Swapping side chains on a minibinder for a moss UBP-type domain

The starting design is an 82-residue helical minibinder, modelled against a UBP-type domain-containing protein from the moss Physcomitrium patens.

Target: MASGSTTAGEETGYDFVGEISGWVEAYIECPHLHHLNGVTQSLPQFDALCSVCKNPNENWLCLCCHEVFCSRFINGHMLAHFKDANHPLAAGFRDLSVWCFECDHYLDAQVISQLRPIFEALHLMKFGDPAPPRAELRSGDPITLQLS

Starting binder: QLSREQIEKFAEKLIEVVKSVVTPEQGEEIKRETEKEAEELGMSGEQIHFTFLDKALGKVSKVMRYKLLYLLQVYRRMVRRP

Modelled complex:
């Protein structure tokens, strides 16, 4: 059935969601989780500024020391922090993605048990609601159909 | 390995989904806030798309928010940042 995808109508988007999920998977385990600071009380506010350049945009939380630094598309201070302190784990304030610089890959914070409490704390801080069960794209719902 | 065009198309489709589920007033507010932040900070196209979608998370219903957040994380994985 994967090989049976529609030919004539497929120039754009009928399998777009399926194609994306097959190419862009987050890791469900990581050998670097011993670097985590597991404390979830007193996390910085999601609008905290980069600790170095004070830029308010595209900041990440170091999950190892809970200091805040900007992405490489601003001034690259989180990458520099990884190189300087060997703190390889960061969570993004915009989308709550978790990255490991050592793995050079995104991690699934909802599946990895050591990361789930931090994901839940950040979700509650950002939205004021408990984190739901892990979200999945499902064929047939309005968002999935629009993206196909 | 997605092309830059495929990644841009995904982001544009997400933005269209957002426009279909918010009121026109909300859509204009999201657009205005995004443009203001983009100008102040000198954002590139991908950063503008992320900013739009992040601001949309605060406007949509809880059910839609959970789905949109997941899709935003998928988009993030495509661009390989931080």
């Amino acid at each position: 059935m994967a090989s049976g995808s529609t030919t004539a109508g497929e120039e754009t988007g009928y399998d777009f969601v399926g194609e994306i999920s097959g190419w862009v998977e987050a890791y469900i385990e990581c050998p670097h989780l011993h670097h985590l600071n597991g404390v979830t009380q007193s996390l910085p506010q999601f609008d905290a500024l980069c600790s170095v350049c004070k830029n308010p945009n595209e900041n990440w939380l170091c999950l190892c020391c809970h200091e805040v630094f900007c992405s490489r598309f601003i001034n690259g201070h989180m990458l520099a922090h990884f190189k300087d302190a060997n703190h390889p784990l960061a969570a993004g304030f915009r989308d709550l993605s978790v990255w490991c610089f050592e793995c050079d890959h995104y991690l699934d914070a909802q599946v990895i048990s050591q990361l789930r409490p931090i994901f839940e704390a950040l979700h509650l801080m950002k939205f004021g609601d408990p984190a739901p069960p892990r979200a999945e794209l499902r064929s047939g719902d309005p968002i999935t159909l629009q993206l196909s | 390995q997605l092309s830059r065009e495929q990644i841009e198309k995904f982001a544009e489709k997400l933005i269209e989904v957002v426009k279909s589920v918010v009121t026109p007033e909300q859509g204009e507010e999201i657009k205005r806030e995004t443009e203001k932040e983009a100008e102040e900070l000198g954002m590139s196209g991908e950063q503008i798309h992320f900013t739009f979608l992040d601001k949309a998370l605060g406007k949509v219903s809880k059910v839609m928010r959970y789905k949109l957040l997941y899709l935003l994380q998928v988009y993030r994985r495509m661009v390989r940042r931080p």

The binder's fourth helix makes most of the contacts, running past the target's Phe127, Asp95 and Tyr106. Its third helix meets the target's Arg94, and its first lies against the target's Phe16 and Ile20. All structures and binding effects here are model predictions, so experiments might tell a different story.

Every swap is made in the binder. Each mutant is built on and compared with the baseline, the best design so far.

Q: What happens with arginine in place of Lys62, glycine in place of Val79 and valine in place of Pro82?

A: This mutant is expected to hurt binding. Arginine keeps the charge at 62 but loses the salt bridge to the target's Asp129. Gly79 makes no lasting contact, and glycine tends to loosen helices. Either could outweigh Val82's new contacts with the target's Tyr106 and Arg72.

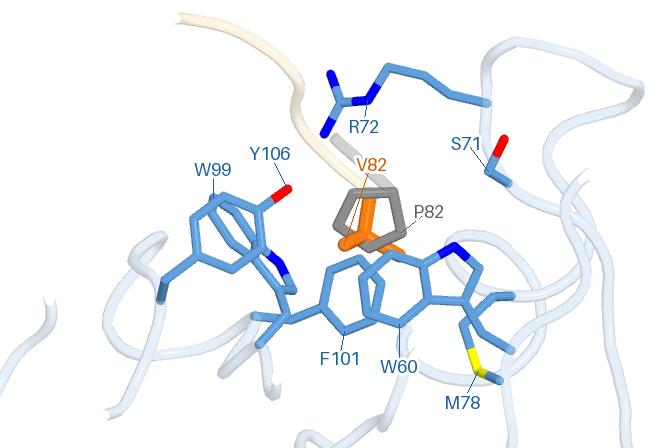
Valine in place of Pro82 near the target's Trp60, Trp99 and Phe101, with the old side chain gray, the new one orange and target residues blue. Each close-up shows one of several predicted models, with close polar atoms joined by dashes; the discussion ignores those that don't recur across predictions.

Q: How about tryptophan in place of Leu2, isoleucine in place of Val79 and threonine in place of Pro82?

A: Together they are expected to hurt. Trp2 spreads from the target's Trp23 onto Ile20 and Val24, while Ile79 stays clear. Thr82 gains hydrogen bonds to the target's Trp60 and Arg72 but leaves Phe101. With so much gained, the contacts don't readily explain the setback.

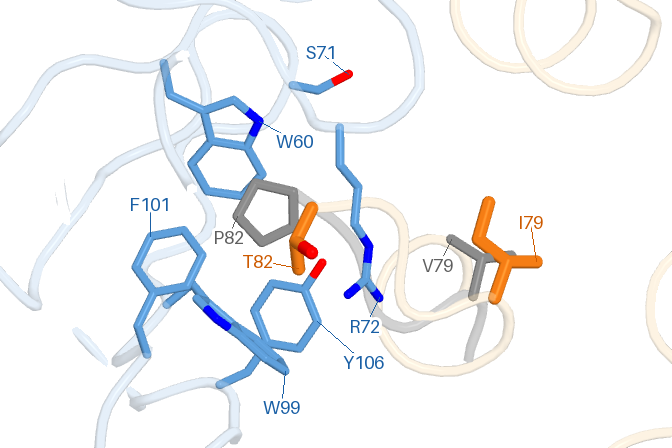
Threonine in place of Pro82 and isoleucine in place of Val79, by the target's Trp60, Arg72 and Trp99.

Q: What about valine in place of Gln73, aspartate in place of Arg80 and valine in place of Arg81?

A: Expect these to hurt badly: the model finds no convincing bound arrangement. Gln73 hydrogen-bonds to the backbone of the target's Asp95, which valine's side chain cannot do. The arginines only graze the target, but the tail's charge changes sharply, so blame is hard to place.

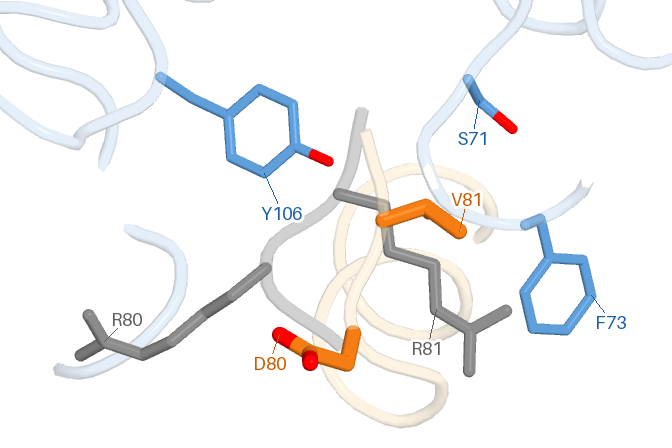
Valine in place of Arg81 and aspartate in place of Arg80, near the target's Phe73 and Tyr106.

Q: What does methionine in place of Phe50 do alone?

A: It is expected to hurt. Phenylalanine brushes the target's Arg94 and Asp95, whereas methionine brushes only Arg94, and the binder's Thr51 stops packing against that arginine. In this baseline, the ring may help hold the third helix in position.

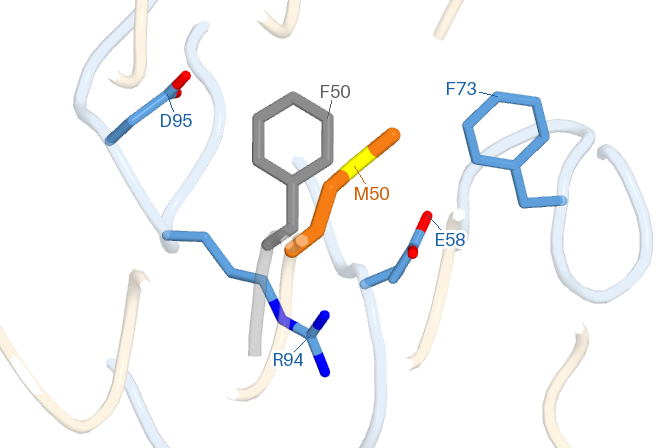
Methionine in place of Phe50, beside the target's Arg94 and Asp95.

Q: And proline in place of Lys9, with isoleucine in place of Leu71?

A: The pair is expected to hurt severely, leaving no reliable pose. Lys9 has no lasting target contact, but proline lacks the backbone NH a helix needs and may break the first one. Isoleucine's branching could also disturb Leu71's fit against the target's Leu137, Ile143 and Leu147.

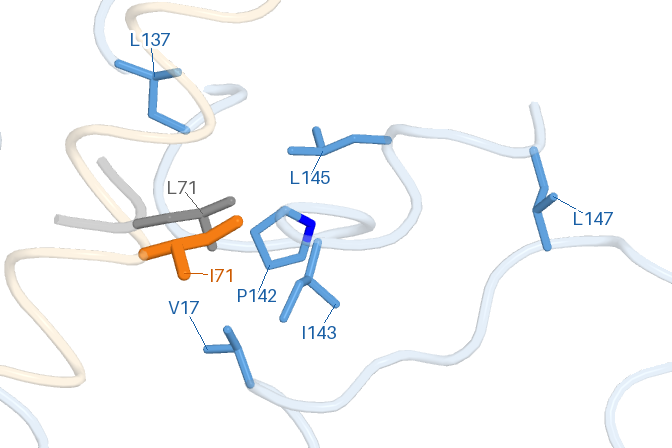
Isoleucine in place of Leu71, among the target's Leu137, Ile143 and Leu147.

Q: What comes of asparagine in place of both Gln1 and Gln6, plus lysine in place of Gln73?

A: These are expected to hurt a great deal, and the binder cannot be placed with confidence. The first two glutamines only skim the target's Trp23, while Gln73 bonds to the backbone of its Asp95. Both mutants that replace Gln73 fare badly, which implicates that position, though neither isolates it.

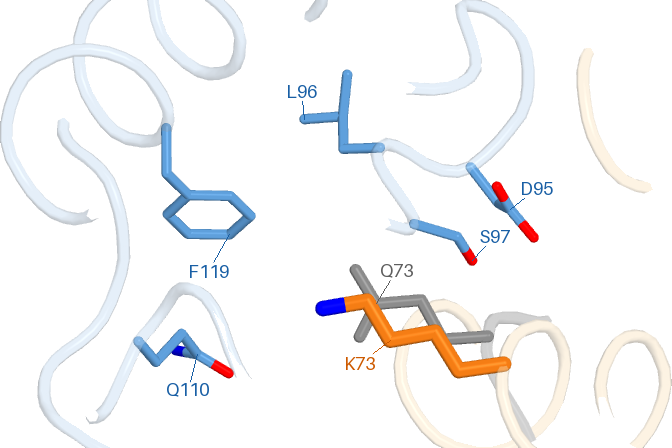
Lysine in place of Gln73, near the target's Asp95, Leu96 and Ser97.

Q: How does the design take tyrosine in place of Gln1, methionine in place of Leu2 and serine in place of Arg65?

A: The combination is expected to hurt. Tyr1 settles on the target's Trp23 as Met2 loosens from it. Ser65 still meets the target's Phe127 but, being short and neutral, gives up the salt bridge to Asp129. The binder also shifts, breaking the bridge from its Asp54 to the target's Lys126. Lost charge pairing may contribute.

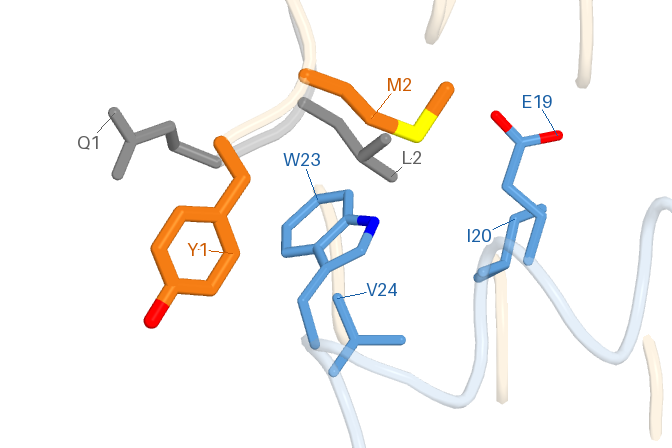
Methionine in place of Leu2 and tyrosine in place of Gln1, by the target's Ile20 and Trp23.

Q: What about valine in place of Leu2, glutamine in place of Glu37 and serine in place of Arg76?

A: Little change is expected, so the baseline stays. Val2 leaves the target's Trp23, and Gln37 loses the bridge to its Arg94. Ser76 trades arginine's salt bridge and aromatic packing for a hydrogen bond to the target's Asp95. The pose shifts, bringing the binder's Phe50 onto Arg94, but the contacts hardly explain why the losses cost so little.

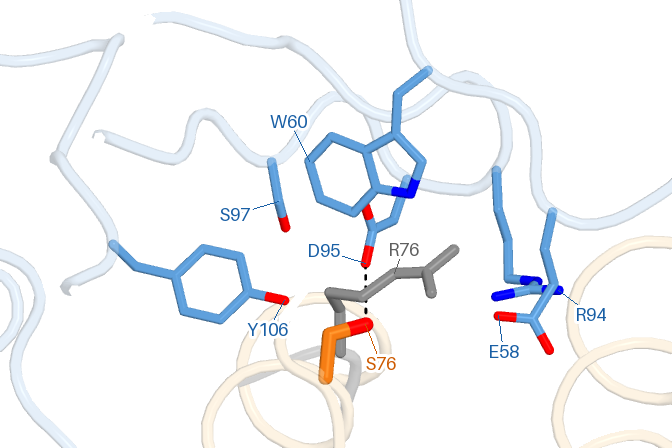
Serine in place of Arg76, near the target's Trp60, Asp95 and Tyr106.

Q: What happens with proline in place of Leu2, methionine in place of Phe50 and glutamate in place of Tyr70?

A: This mutant is expected to help greatly, and all three swaps enter the baseline. Pro2 keeps the contact with the target's Trp23, Met50 has no stable partner, and Glu70 mostly lets go of its Leu137. The binder repositions, its first helix making new contacts with the target's Tyr14, Phe16 and Trp23. That shift may matter, but no single swap can take credit, and Met50 alone was unfavorable.

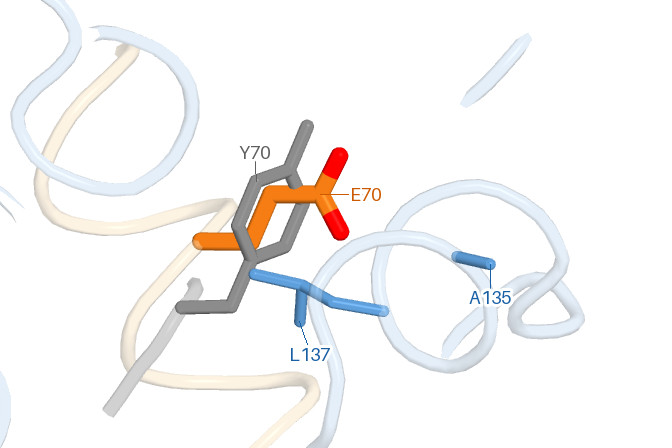
Glutamate in place of Tyr70, beside the target's Ala135 and Leu137.

Q: How do tryptophan in place of Tyr66 and methionine in place of Arg77 fare?

A: They are expected to hurt. Trp66 keeps the hydrogen bond to the backbone of the target's Pro130 and covers more of that loop. Met77 packs near the target's Tyr106 but cannot make arginine's bond to the Val24 backbone. The binder's Leu69 and Leu72 also slip off the target's Asp95, suggesting a less well seated helix.

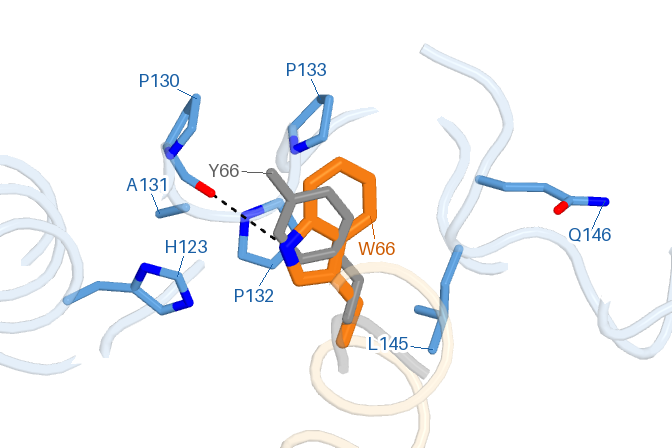
Tryptophan in place of Tyr66, along the target's Pro130, Pro132 and Pro133.

Q: What does methionine in place of Glu70 do?

A: It is expected to make no real difference, and glutamate stays. Methionine restores packing on the target's Leu137, which glutamate only grazes. Apparently neither that hydrophobic contact nor the negative charge is decisive here.

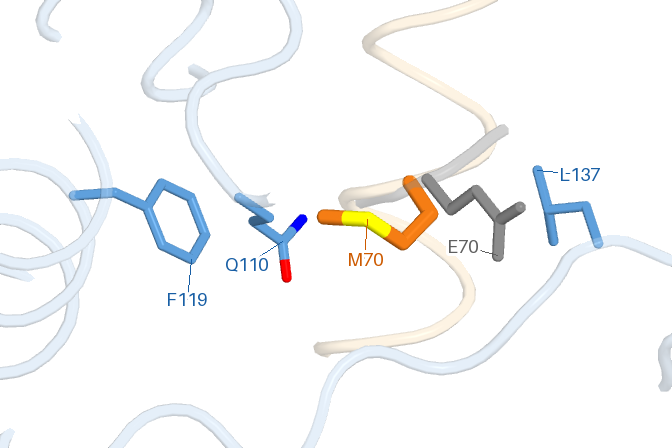
Methionine in place of Glu70, near the target's Phe119 and Leu137.

Q: And glutamine in place of Glu40, with leucine in place of Val79?

A: The pair is expected to help, and both carry forward. Gln40 gives up a faint contact with the target's Asn57. Where valine had no lasting contact, Leu79 packs on the target's Phe73, and its backbone hydrogen-bonds to Arg72. Leucine's reach and comfort in helices are plausible reasons, although the swaps come together and the pose shifts too.

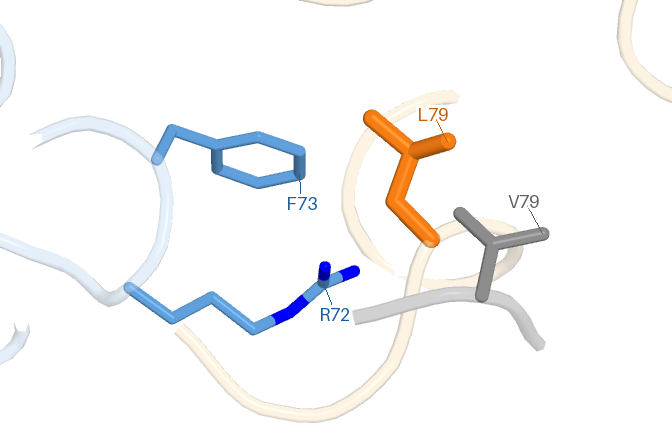
Leucine in place of Val79, beside the target's Arg72 and Phe73.

Q: What about proline in place of Phe10, isoleucine in place of Glu37 and methionine in place of Arg76?

A: These are expected to hurt heavily, with no trustworthy pose emerging. Proline removes a ring that rests on the target's Phe16 and may kink the first helix. Methionine cannot form Arg76's salt bridges to the target's Glu58 and Asp95, while Glu37 has little contact to lose. An earlier mutant tolerated serine at 76, so proline is a strong suspect.

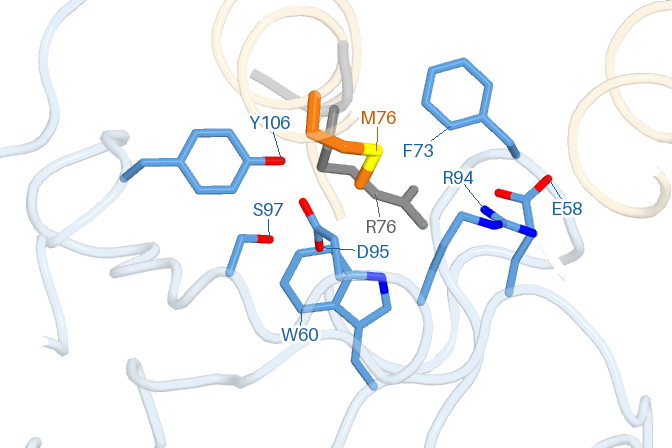
Methionine in place of Arg76, among the target's Glu58, Trp60, Asp95 and Tyr106.

Q: What follows from leucine in place of Glu46, valine in place of Gln47 and histidine in place of Arg77?

A: The set is expected to hurt. Leu46 loses the target's Phe73, while Val47 keeps it and adds Glu58. His77 preserves the bond to the target's Val24 backbone and gains one to Ser97, but leaves Ala26. These mixed changes point to no clear cause.

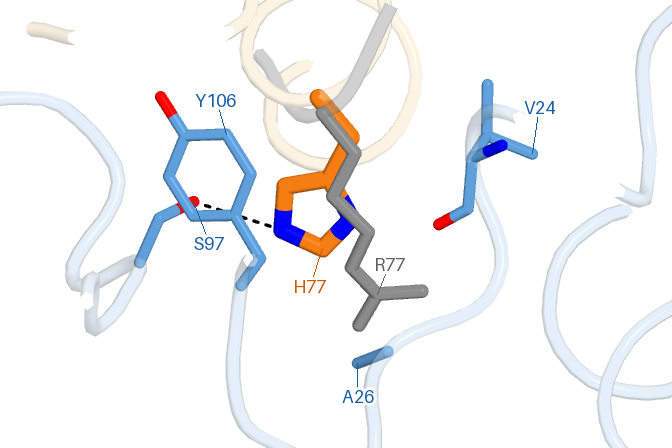
Histidine in place of Arg77, near the target's Val24, Ser97 and Tyr106.

Q: How about tyrosine in place of both Phe10 and Leu71, with glutamate in place of Arg80?

A: This mutant is expected to hurt. Tyr10 leaves the target's Phe16, and Tyr71 keeps only a light touch on its Ile143. Arg80 forms a salt bridge and a backbone-directed hydrogen bond with the target's Asp104, but Glu80 lies on Phe73 instead. An acid is probably a poor match for Asp104, though all three swaps shed contacts.

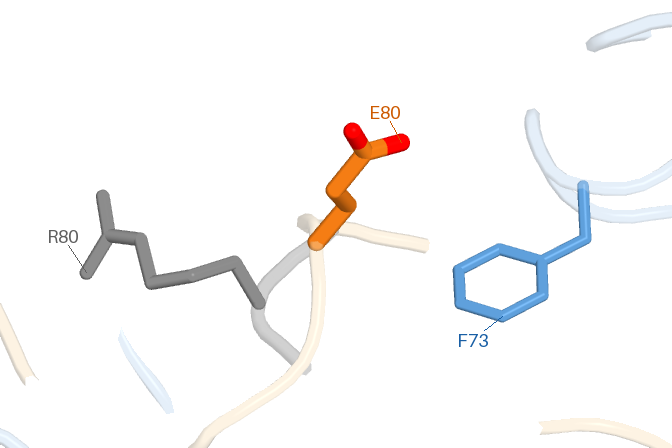
Glutamate in place of Arg80 near the target's Phe73, with the old binder overlaid on the new pose.

Q: What does phenylalanine in place of Leu72 do?

A: It is expected to help, and it joins the baseline. Leucine packs on the target's Asp95, while phenylalanine covers Arg94 as well. A flat aromatic ring suits arginine's long, positively charged side chain, which may explain the gain. The binder's Met50 also settles against the target's Glu58 and Phe73, while the first helix loses some contacts.

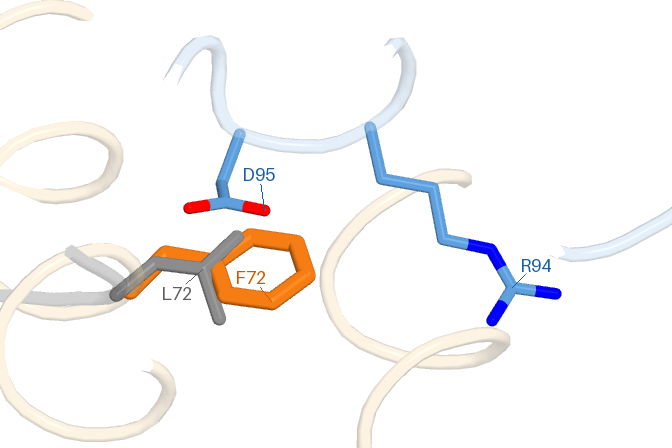
Phenylalanine in place of Leu72, against the target's Arg94 and Asp95.

That mutant is the best overall, with a confidently modelled interface and far better predicted binding than the start. It carries Pro2, Gln40, Met50, Glu70, Phe72 and Leu79.

Final binder: QPSREQIEKFAEKLIEVVKSVVTPEQGEEIKRETEKEAEQLGMSGEQIHMTFLDKALGKVSKVMRYKLLELFQVYRRMLRRP

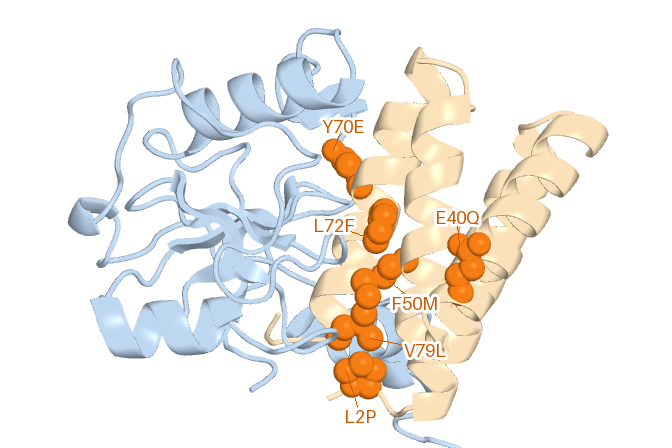
The final complex, with the target pale blue, the binder pale orange and side chains that differ from the start as orange spheres.

The predictions favor a fourth helix anchored around the target's Arg94 and Asp95. That means an aromatic ring at binder position 72, the only improvement traced to a single swap, and glutamine at 73 to bond with the target's backbone. They also favor leucine at 79 against the target's Phe73.

Evidence elsewhere comes mostly from combined swaps, but it favors keeping the binder's arginines: Arg65 for the target's Asp129, Arg77 for the Val24 backbone and Arg80 for Asp104. Arg76 pairs with the target's Glu58 and Asp95, though it may be more replaceable. The binder's Leu57 and Leu69 supply hydrophobic cover for the target's Phe127, Tyr66 lines the Pro130 loop, and Pro82 rests against Trp60 and Trp99. Position 70 accepts glutamate or methionine.

The predictions argue against proline inside the first helix, acid at binder position 80 and replacing Gln73. They also discourage chasing extra packing for its own sake, since several mutants add contacts with no expected benefit.